Binder design against a bacterial cysteine-rich CPCC domain-containing protein

Target sequence: MYQNKQNKYGKYQCPCCGYYTFEEPIENHFDICDVCCWEDDGVQLHDPDFWGGANSVSLNEARENFKKFGASDERCIDSVRPPRFDEYE

Starting minibinder sequence: NSKKYDLIRAEFLRDVLKRMRKEKPTKAQLLAIILVFGVPGMGKNVSPKDVKELADMLREVVDKSGDPEVKAEFEKALAEVLARQ

The predicted pose of the binder on its target:
């Protein structure tokens, strides 16, 4: 079962990009990761192939998109930013 | 950033609803997308025209489900969204 990991700055890990971009645990707060644009969806966290929630694609699809072009969705490429110093492990 | 993210969320919702017209959604998928539709930003930063369009798309898939709980949750979310406009 996924546990909401914190880094040494107390930030929570985005399951899509792996950077620590969330100020609160993944709990359907609908916060959007600034690095990859994945939206906090607790259903996708626990079922990474689930489609039909807050994101256009499943978490696994979003992960593959991030690897390919740096965002969870092609429409977000110009909206994302690199991780900040406090967003690493 | 809040308006930008509300517009992105609306476009994600549109994509999910287009898929639900082609691939029959489960009850869990319907309840999840209704929750997304009902987020506070939907009535605040998304135009009334776009809200109506999304609501009409959502109503279609909700009505096809034939599930009275899903219908009730949709009507509740819609009322909240319209009240925030």
């Amino acid at each position: 079962m996924y546990q909401n990991k914190q880094n040494k700055y107390g930030k929570y890990q985005c399951p899509c990009c792996g950077y620590y971009t969330f100020e609160e645990p993944i709990e359907n707060h609908f916060d959007i990761c600034d690095v990859c644009c994945w939206e906090d969806d607790g259903v996708q966290l626990h079922d990474p192939d689930f489609w039909g929630g807050a994101n256009s694609v499943s978490l696994n699809e979003a992960r593959e998109n991030f690897k390919k072009f740096g965002a969870s969705d092609e429409r977000c490429i110009d909206s994302v930013r690199p991780p900040r110093f406090d967003e690493y492990e | 950033n809040s308006k930008k993210y509300d517009l992105i969320r609306a476009e994600f919702l549109r994509d999910v609803l287009k898929r639900m017209r082609k691939e029959k959604p489960t009850k869990a998928q319907l309840l999840a997308i209704i929750l997304v539709f009902g987020v506070p930003g939907m009535g605040k930063n998304v135009s009334p025209k776009d809200v109506k369009e999304l609501a009409d798309m959502l109503r279609e898939v909700v009505d096809k489900s034939g599930d009275p709980e899903v219908k009730a949750e949709f009507e509740k979310a819609l009322a909240e969204v319209l009240a925030r406009q």

All structures and binding outcomes described here come from computational prediction, not from measurement.

1. Candidate I8L is level with the starting design by the score. Ile8, in the binder's first helix, only grazes target Cys37, Cys76 and Ser79. Leucine settles against Cys76, and binder Val36 picks up contact with target Gly53. The two side chains are equal in size and similarly hydrophobic, which may be why the exchange matters so little. The starting sequence remains the working design.

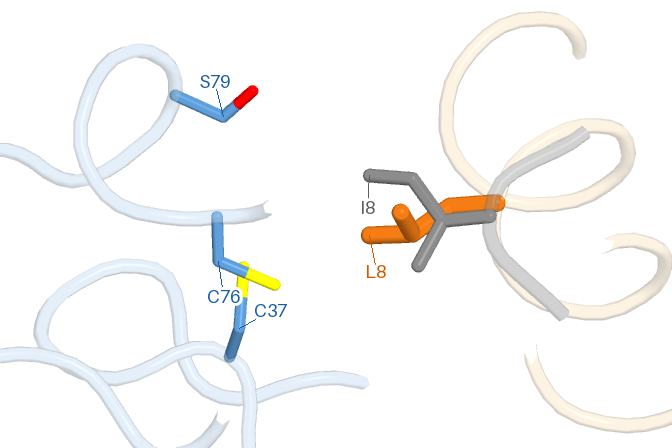
Replacement I8L beside target Cys37, Cys76 and Ser79, with the old side chain in gray, the new one in orange and target residues in blue. Throughout, dashed lines are the polar contacts of just the one model drawn; some don't hold up in repeat predictions, and the text doesn't count them.

2. With F12H, predicted binding is essentially unchanged. Phe12, in the first helix, lies against target Asn55, Ser56, Asp73, Arg75 and Cys76. Histidine keeps only Ser56 from that group but hydrogen-bonds to the backbone of target Ala54, while binder Glu11 forms a salt bridge with Arg75 and binder Ile8 meets target Cys37. These gains plausibly offset the lost packing. The working design keeps Phe12.

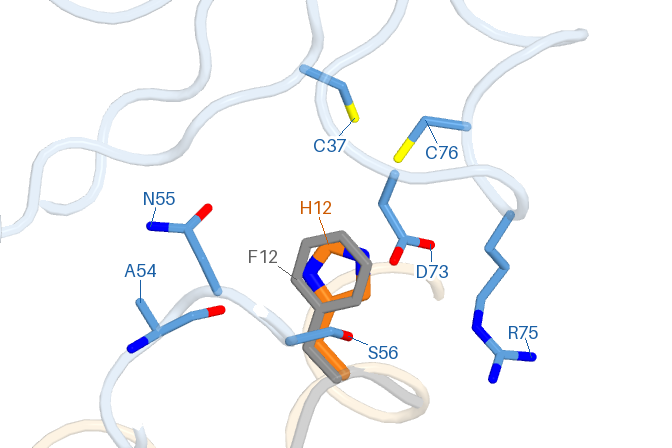
Replacement F12H among target Ala54, Asn55, Ser56, Asp73, Arg75 and Cys76.

3. I33W is predicted to weaken binding. Ile33, in the binder's second helix, sits at the edge of contact with target Gly52 and Gly53. The tryptophan candidate cannot be placed reliably on the target, so there are no new contacts to interpret. A bulky indole may simply not fit so near this loop, and isoleucine stays.

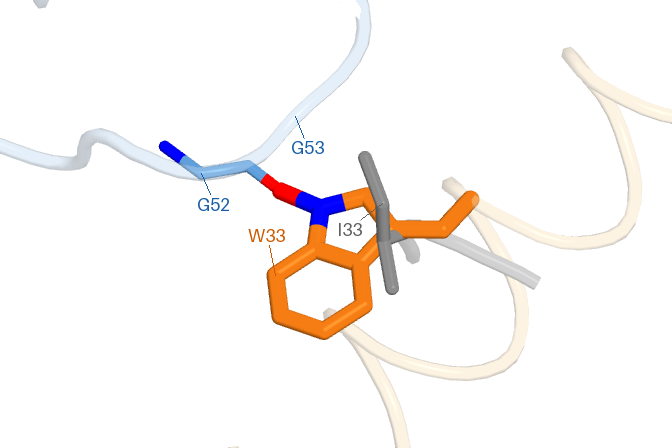
Replacement I33W near target Gly52 and Gly53.

4. Y5K is superior by the score and joins the working design. Tyr5, early in the first helix, rests on target Ile32 and hydrogen-bonds to target Asp34. Lysine preserves the Ile32 contact, adds a hydrogen bond to that residue's backbone and forms a salt bridge with Asp34. A flexible hydrocarbon chain with a positive tip seems well matched to a hydrophobic residue beside an acid. Elsewhere, binder Lys4 gains a hydrogen bond to target Ser79, and binder Asp15 and Val36 reach target Ser56 and Phe30, respectively.

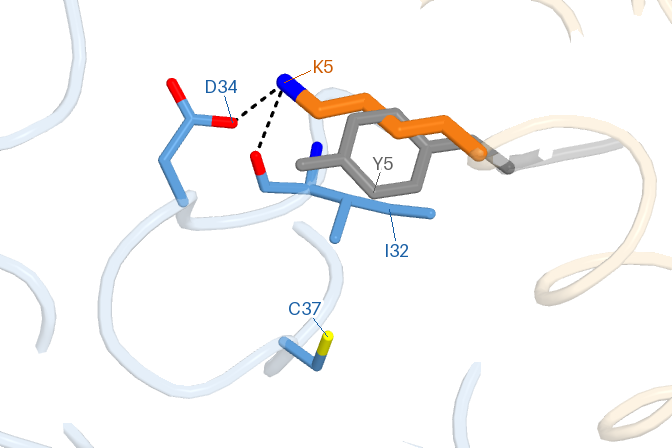
Replacement Y5K with target Ile32, Asp34 and Cys37.

5. Candidate I8Y is inferior to the working design by the score. Binder Ile8 now leans on target Ile32, whereas tyrosine lies against target Cys37, Cys76 and Ser79 and hydrogen-bonds to the serine. Binder Phe12 gains contact with target Arg75, but binder Lys4, Asp15 and Val36 lose their packing against target Ser79, Ser56 and Phe30, respectively. Accommodating the larger ring appears to cost more across the interface than it earns locally, and Ile8 is retained.

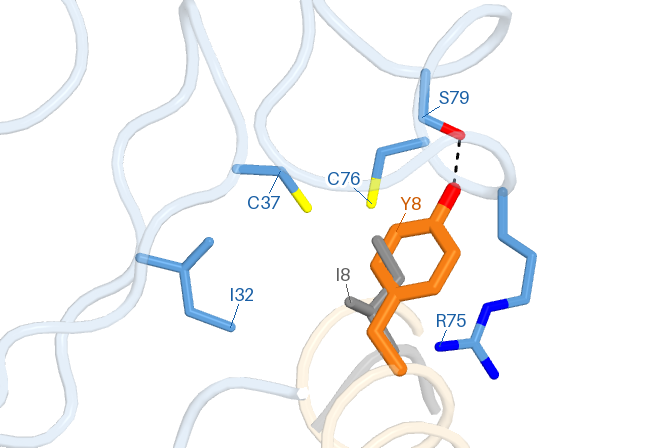
Replacement I8Y with target Ile32, Cys37, Cys76 and Ser79.

6. Q29N makes no appreciable difference to the score. Gln29, in the second helix, contacts target Phe50 and Trp51 and hydrogen-bonds to the Trp51 backbone. The shorter asparagine trades the aromatic contacts for target Gly52 but still makes the hydrogen bond, which suggests that either amide can serve here. Gln29 stays.

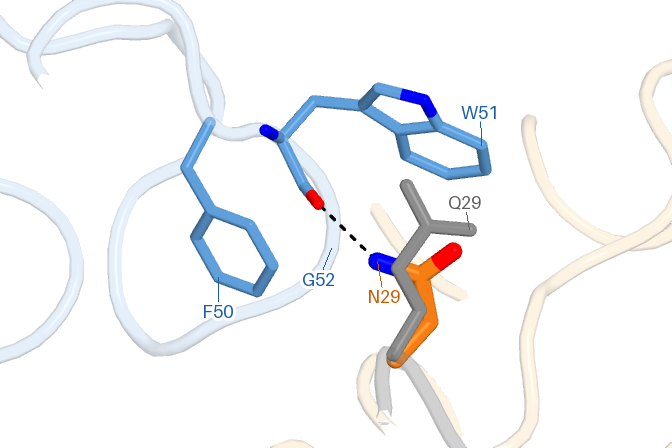
Replacement Q29N beside target Phe50, Trp51 and Gly52.

7. At the same position, Q29W is predicted to weaken binding and is not kept. The prediction gives no trustworthy arrangement of the complex. Tryptophan lacks the amide with which both glutamine and asparagine can reach the backbone of target Trp51, and it needs much more room. Either difference could be responsible.

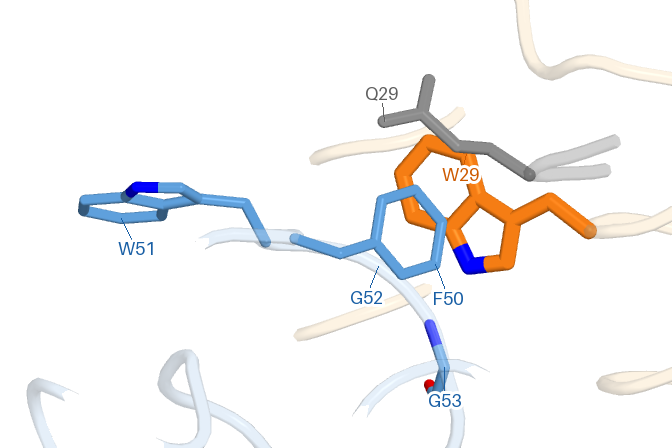
Replacement Q29W with target Phe50, Trp51, Gly52 and Gly53.

8. By the score, R19I is inferior. Arg19, in the first helix, lies against target Trp51, and so does isoleucine. Other contacts shift: binder Asp15 moves its packing from target Ser56 to Arg75, binder Val16 meets Ser56, binder Phe12 leaves target Asn55, and binder Lys4 loses its hydrogen bond to target Ser79. Hydrophobic contact with Trp51 is apparently no full substitute for arginine, which remains in place.

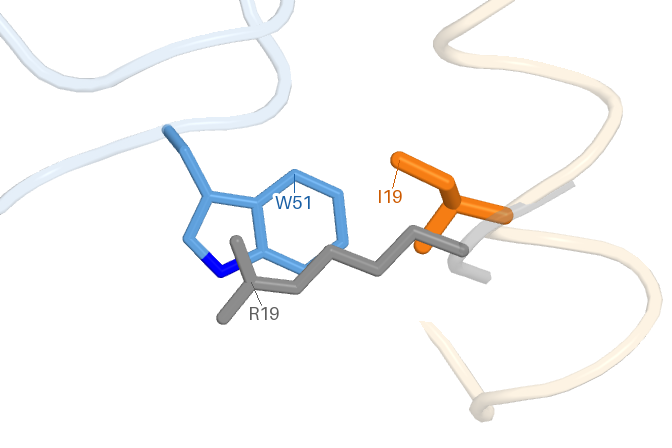
Replacement R19I next to target Trp51.

9. R19G is predicted to weaken binding severely and is discarded. Glycine removes the side chain that met target Trp51, and no dependable binding geometry emerges. Because glycine also tends to destabilize helices, the penalty could combine a missing contact with a less stable first helix.

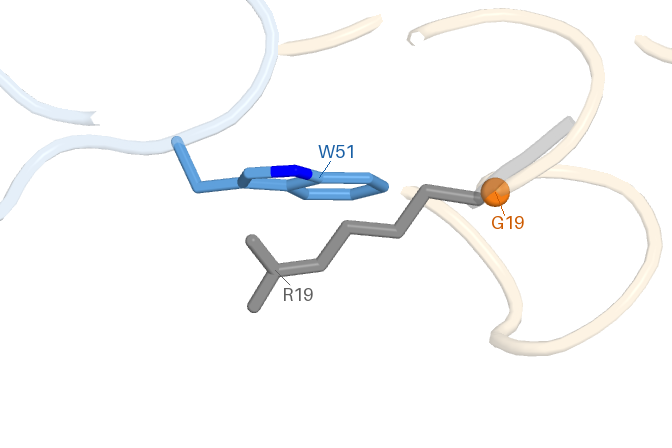
Replacement R19G next to target Trp51.

10. Candidate R19A is inferior by the score, though less so than the glycine version. Alanine favors helices and still touches target Trp51, which may explain the milder loss. Binder Phe12 exchanges target Asn55 for Arg75, binder Lys4 loses its hydrogen bond to target Ser79, and binder Asp15 no longer rests on target Ser56. The working design is unchanged.

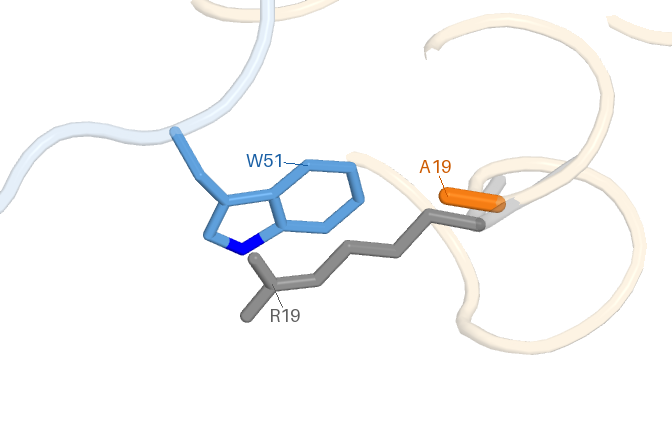
Replacement R19A next to target Trp51.

11. R19Q is predicted to weaken binding. Glutamine maintains the contact with target Trp51 and nothing changes elsewhere, so the contacts do not account for the result. Since isoleucine, glycine, alanine and glutamine all fall short, a reasonable inference is that arginine's reach or positive charge matters, perhaps through a cation–π interaction with the indole ring. Arg19 is carried forward.

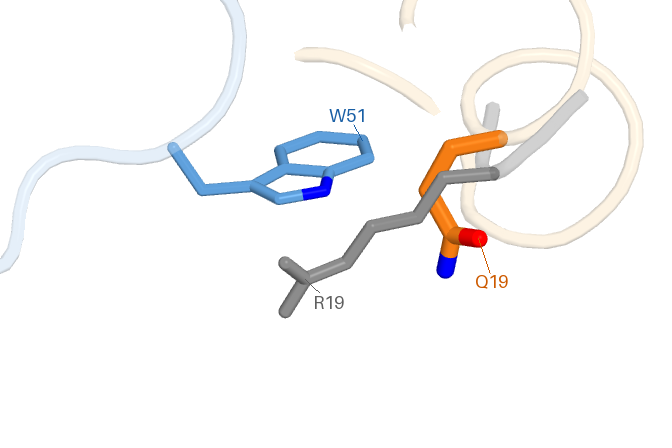
Replacement R19Q next to target Trp51.

12. R9G is roughly tied with the working design by the score. Arg9, in the first helix, hydrogen-bonds to the backbone of target Phe30, lies against target Ile32 and Glu39, and forms a salt bridge with the glutamate. Glycine gives up nearly all of this, and binder Lys4 and Val36 lose some packing too. In possible compensation, binder Arg19 forms a salt bridge with target Glu61, and binder Ile8 and Val16 meet target Cys37 and Ser56, respectively. Arg9 stays.

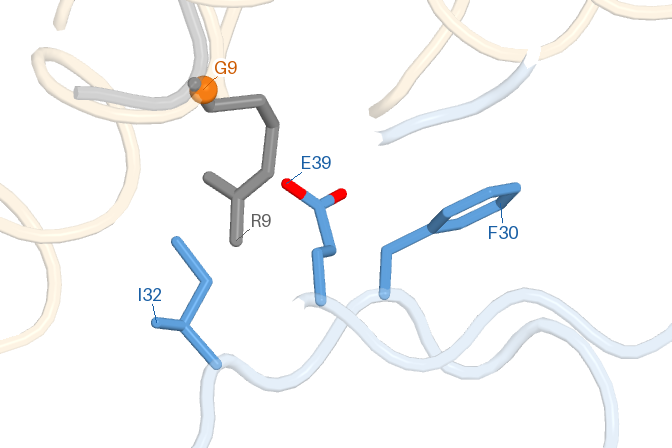
Replacement R9G with target Phe30, Ile32 and Glu39.

13. L35G comes out inferior by the score and is dropped. Leu35, in the second helix, sits against target Phe30, which glycine scarcely reaches. With no other contacts changing, the likely causes are lost hydrophobic cover for the aromatic ring and glycine's poor fit in a helix.

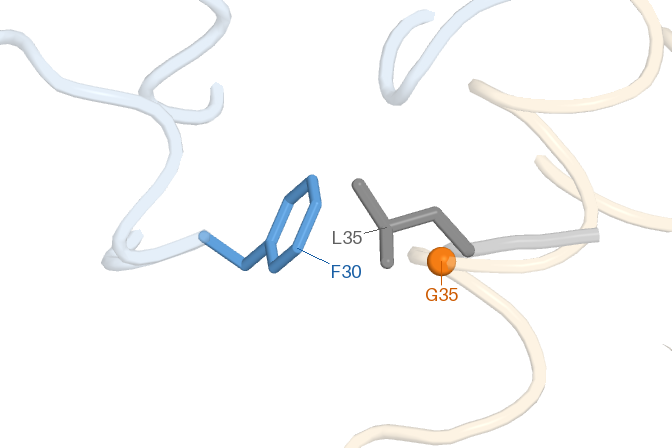
Replacement L35G beside target Phe30.

14. L35M leaves predicted binding about where it was. Methionine contacts target Phe30 as leucine does. Together with the glycine result, this suggests that the position needs a sizable nonpolar side chain but allows some freedom in its shape. The working design keeps Leu35.

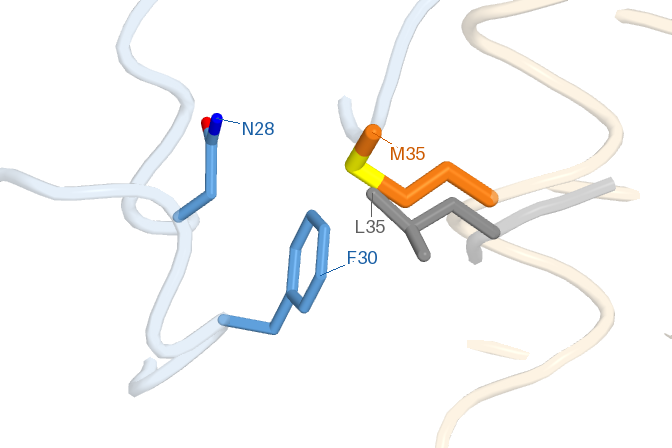
Replacement L35M beside target Asn28 and Phe30.

15. Candidate M20G is predicted to weaken binding. Met20, late in the first helix, covers target Trp51 and Gly52, while glycine retains only marginal contact with Trp51. Binder Val36 gains target Gly53, and binder Asp15 loses its packing with target Ser56. As at position 19, stripping a side chain from around Trp51 appears costly, although added helix flexibility could contribute. Met20 is retained.

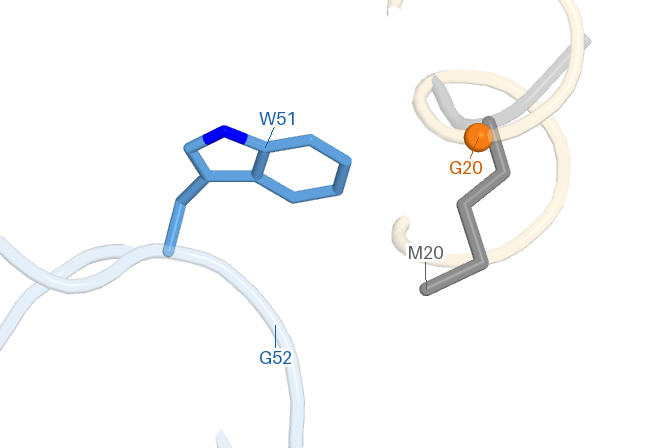
Replacement M20G with target Trp51 and Gly52.

16. A32Q is predicted to strengthen binding by a large margin, and the working design becomes Y5K/A32Q. Ala32, in the second helix, only brushes target Phe50, Gly52 and Gly53. Glutamine extends far enough to hydrogen-bond with target Asn28 and Asp41 and to fit against Asp41, Val43 and Phe50. Binder Phe12 also gains contact with target Ala54. The benefit probably comes from filling unused space with a side chain whose methylene groups suit the nonpolar neighbors and whose amide suits the polar ones.

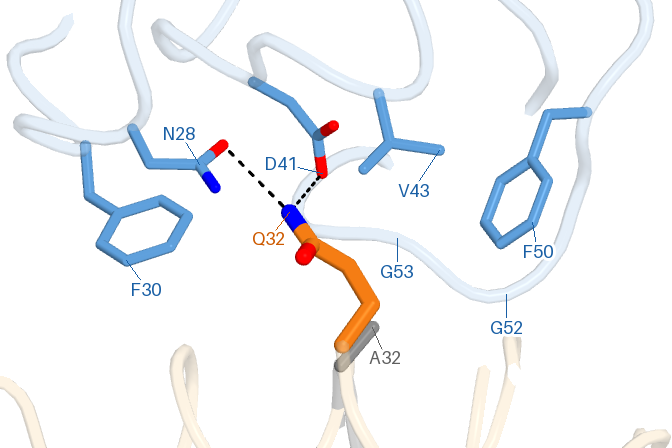
Replacement A32Q among target Asn28, Asp41, Val43, Phe50, Gly52 and Gly53.

17. E11M is superior by the score and is added to the working design. Glu11, in the first helix, hardly engages target Arg75 despite their opposite charges, whereas methionine lies against it. Arginine has a hydrocarbon stem and a flat head that can both accept nonpolar contact, so actual packing here seems to be worth more than a charge pair that does not form.

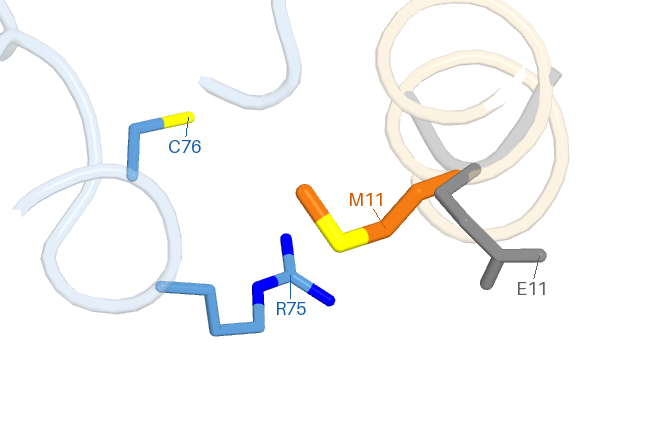
Replacement E11M beside target Arg75 and Cys76.

18. R9G, now made on Y5K/E11M/A32Q, is neutral by the score. Glycine again forfeits the backbone hydrogen bond to target Phe30, the salt bridge with target Glu39 and most of the contact with target Ile32. This time nothing is gained elsewhere, so the contacts leave the tolerance unexplained. Binder Arg9 stays, but it may contribute less than its interactions suggest.

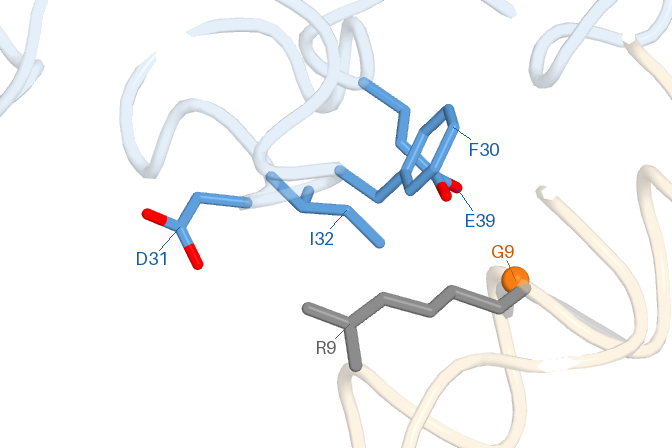
Replacement R9G with target Phe30, Asp31, Ile32 and Glu39.

The best design overall is Y5K/E11M/A32Q. It is far superior to the starting minibinder by the score, and its interface is predicted with confidence.

Final sequence: NSKKKDLIRAMFLRDVLKRMRKEKPTKAQLLQIILVFGVPGMGKNVSPKDVKELADMLREVVDKSGDPEVKAEFEKALAEVLARQ

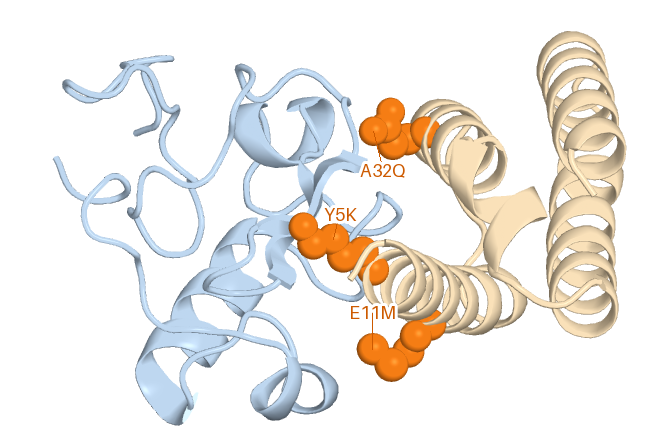
The whole final complex, with the target in pale blue, the binder in pale orange and the Y5K/E11M/A32Q side chains as orange spheres.

Against this target, the predictions favor glutamine at binder position 32, the source of the largest gain, where it hydrogen-bonds to target Asn28 and Asp41 and contacts Val43 and Phe50. They also favor lysine at position 5, spanning target Ile32 and Asp34, and methionine at position 11 against target Arg75. Target Trp51 is best served by long side chains, with arginine at binder position 19 preferred to every alternative tried and methionine beside it at 20. Position 35 calls for a hydrophobic residue such as leucine or methionine against target Phe30, and position 29 for an amide that can reach the backbone of target Trp51.

The predictions allow more latitude at binder position 8 (isoleucine or leucine), position 12 (phenylalanine or histidine) and position 9, where even glycine is tolerated. They disfavor glycine at 19, 20 or 35, as well as the large aromatics tried at three sites: tyrosine at 8 and tryptophan at 29 or 33.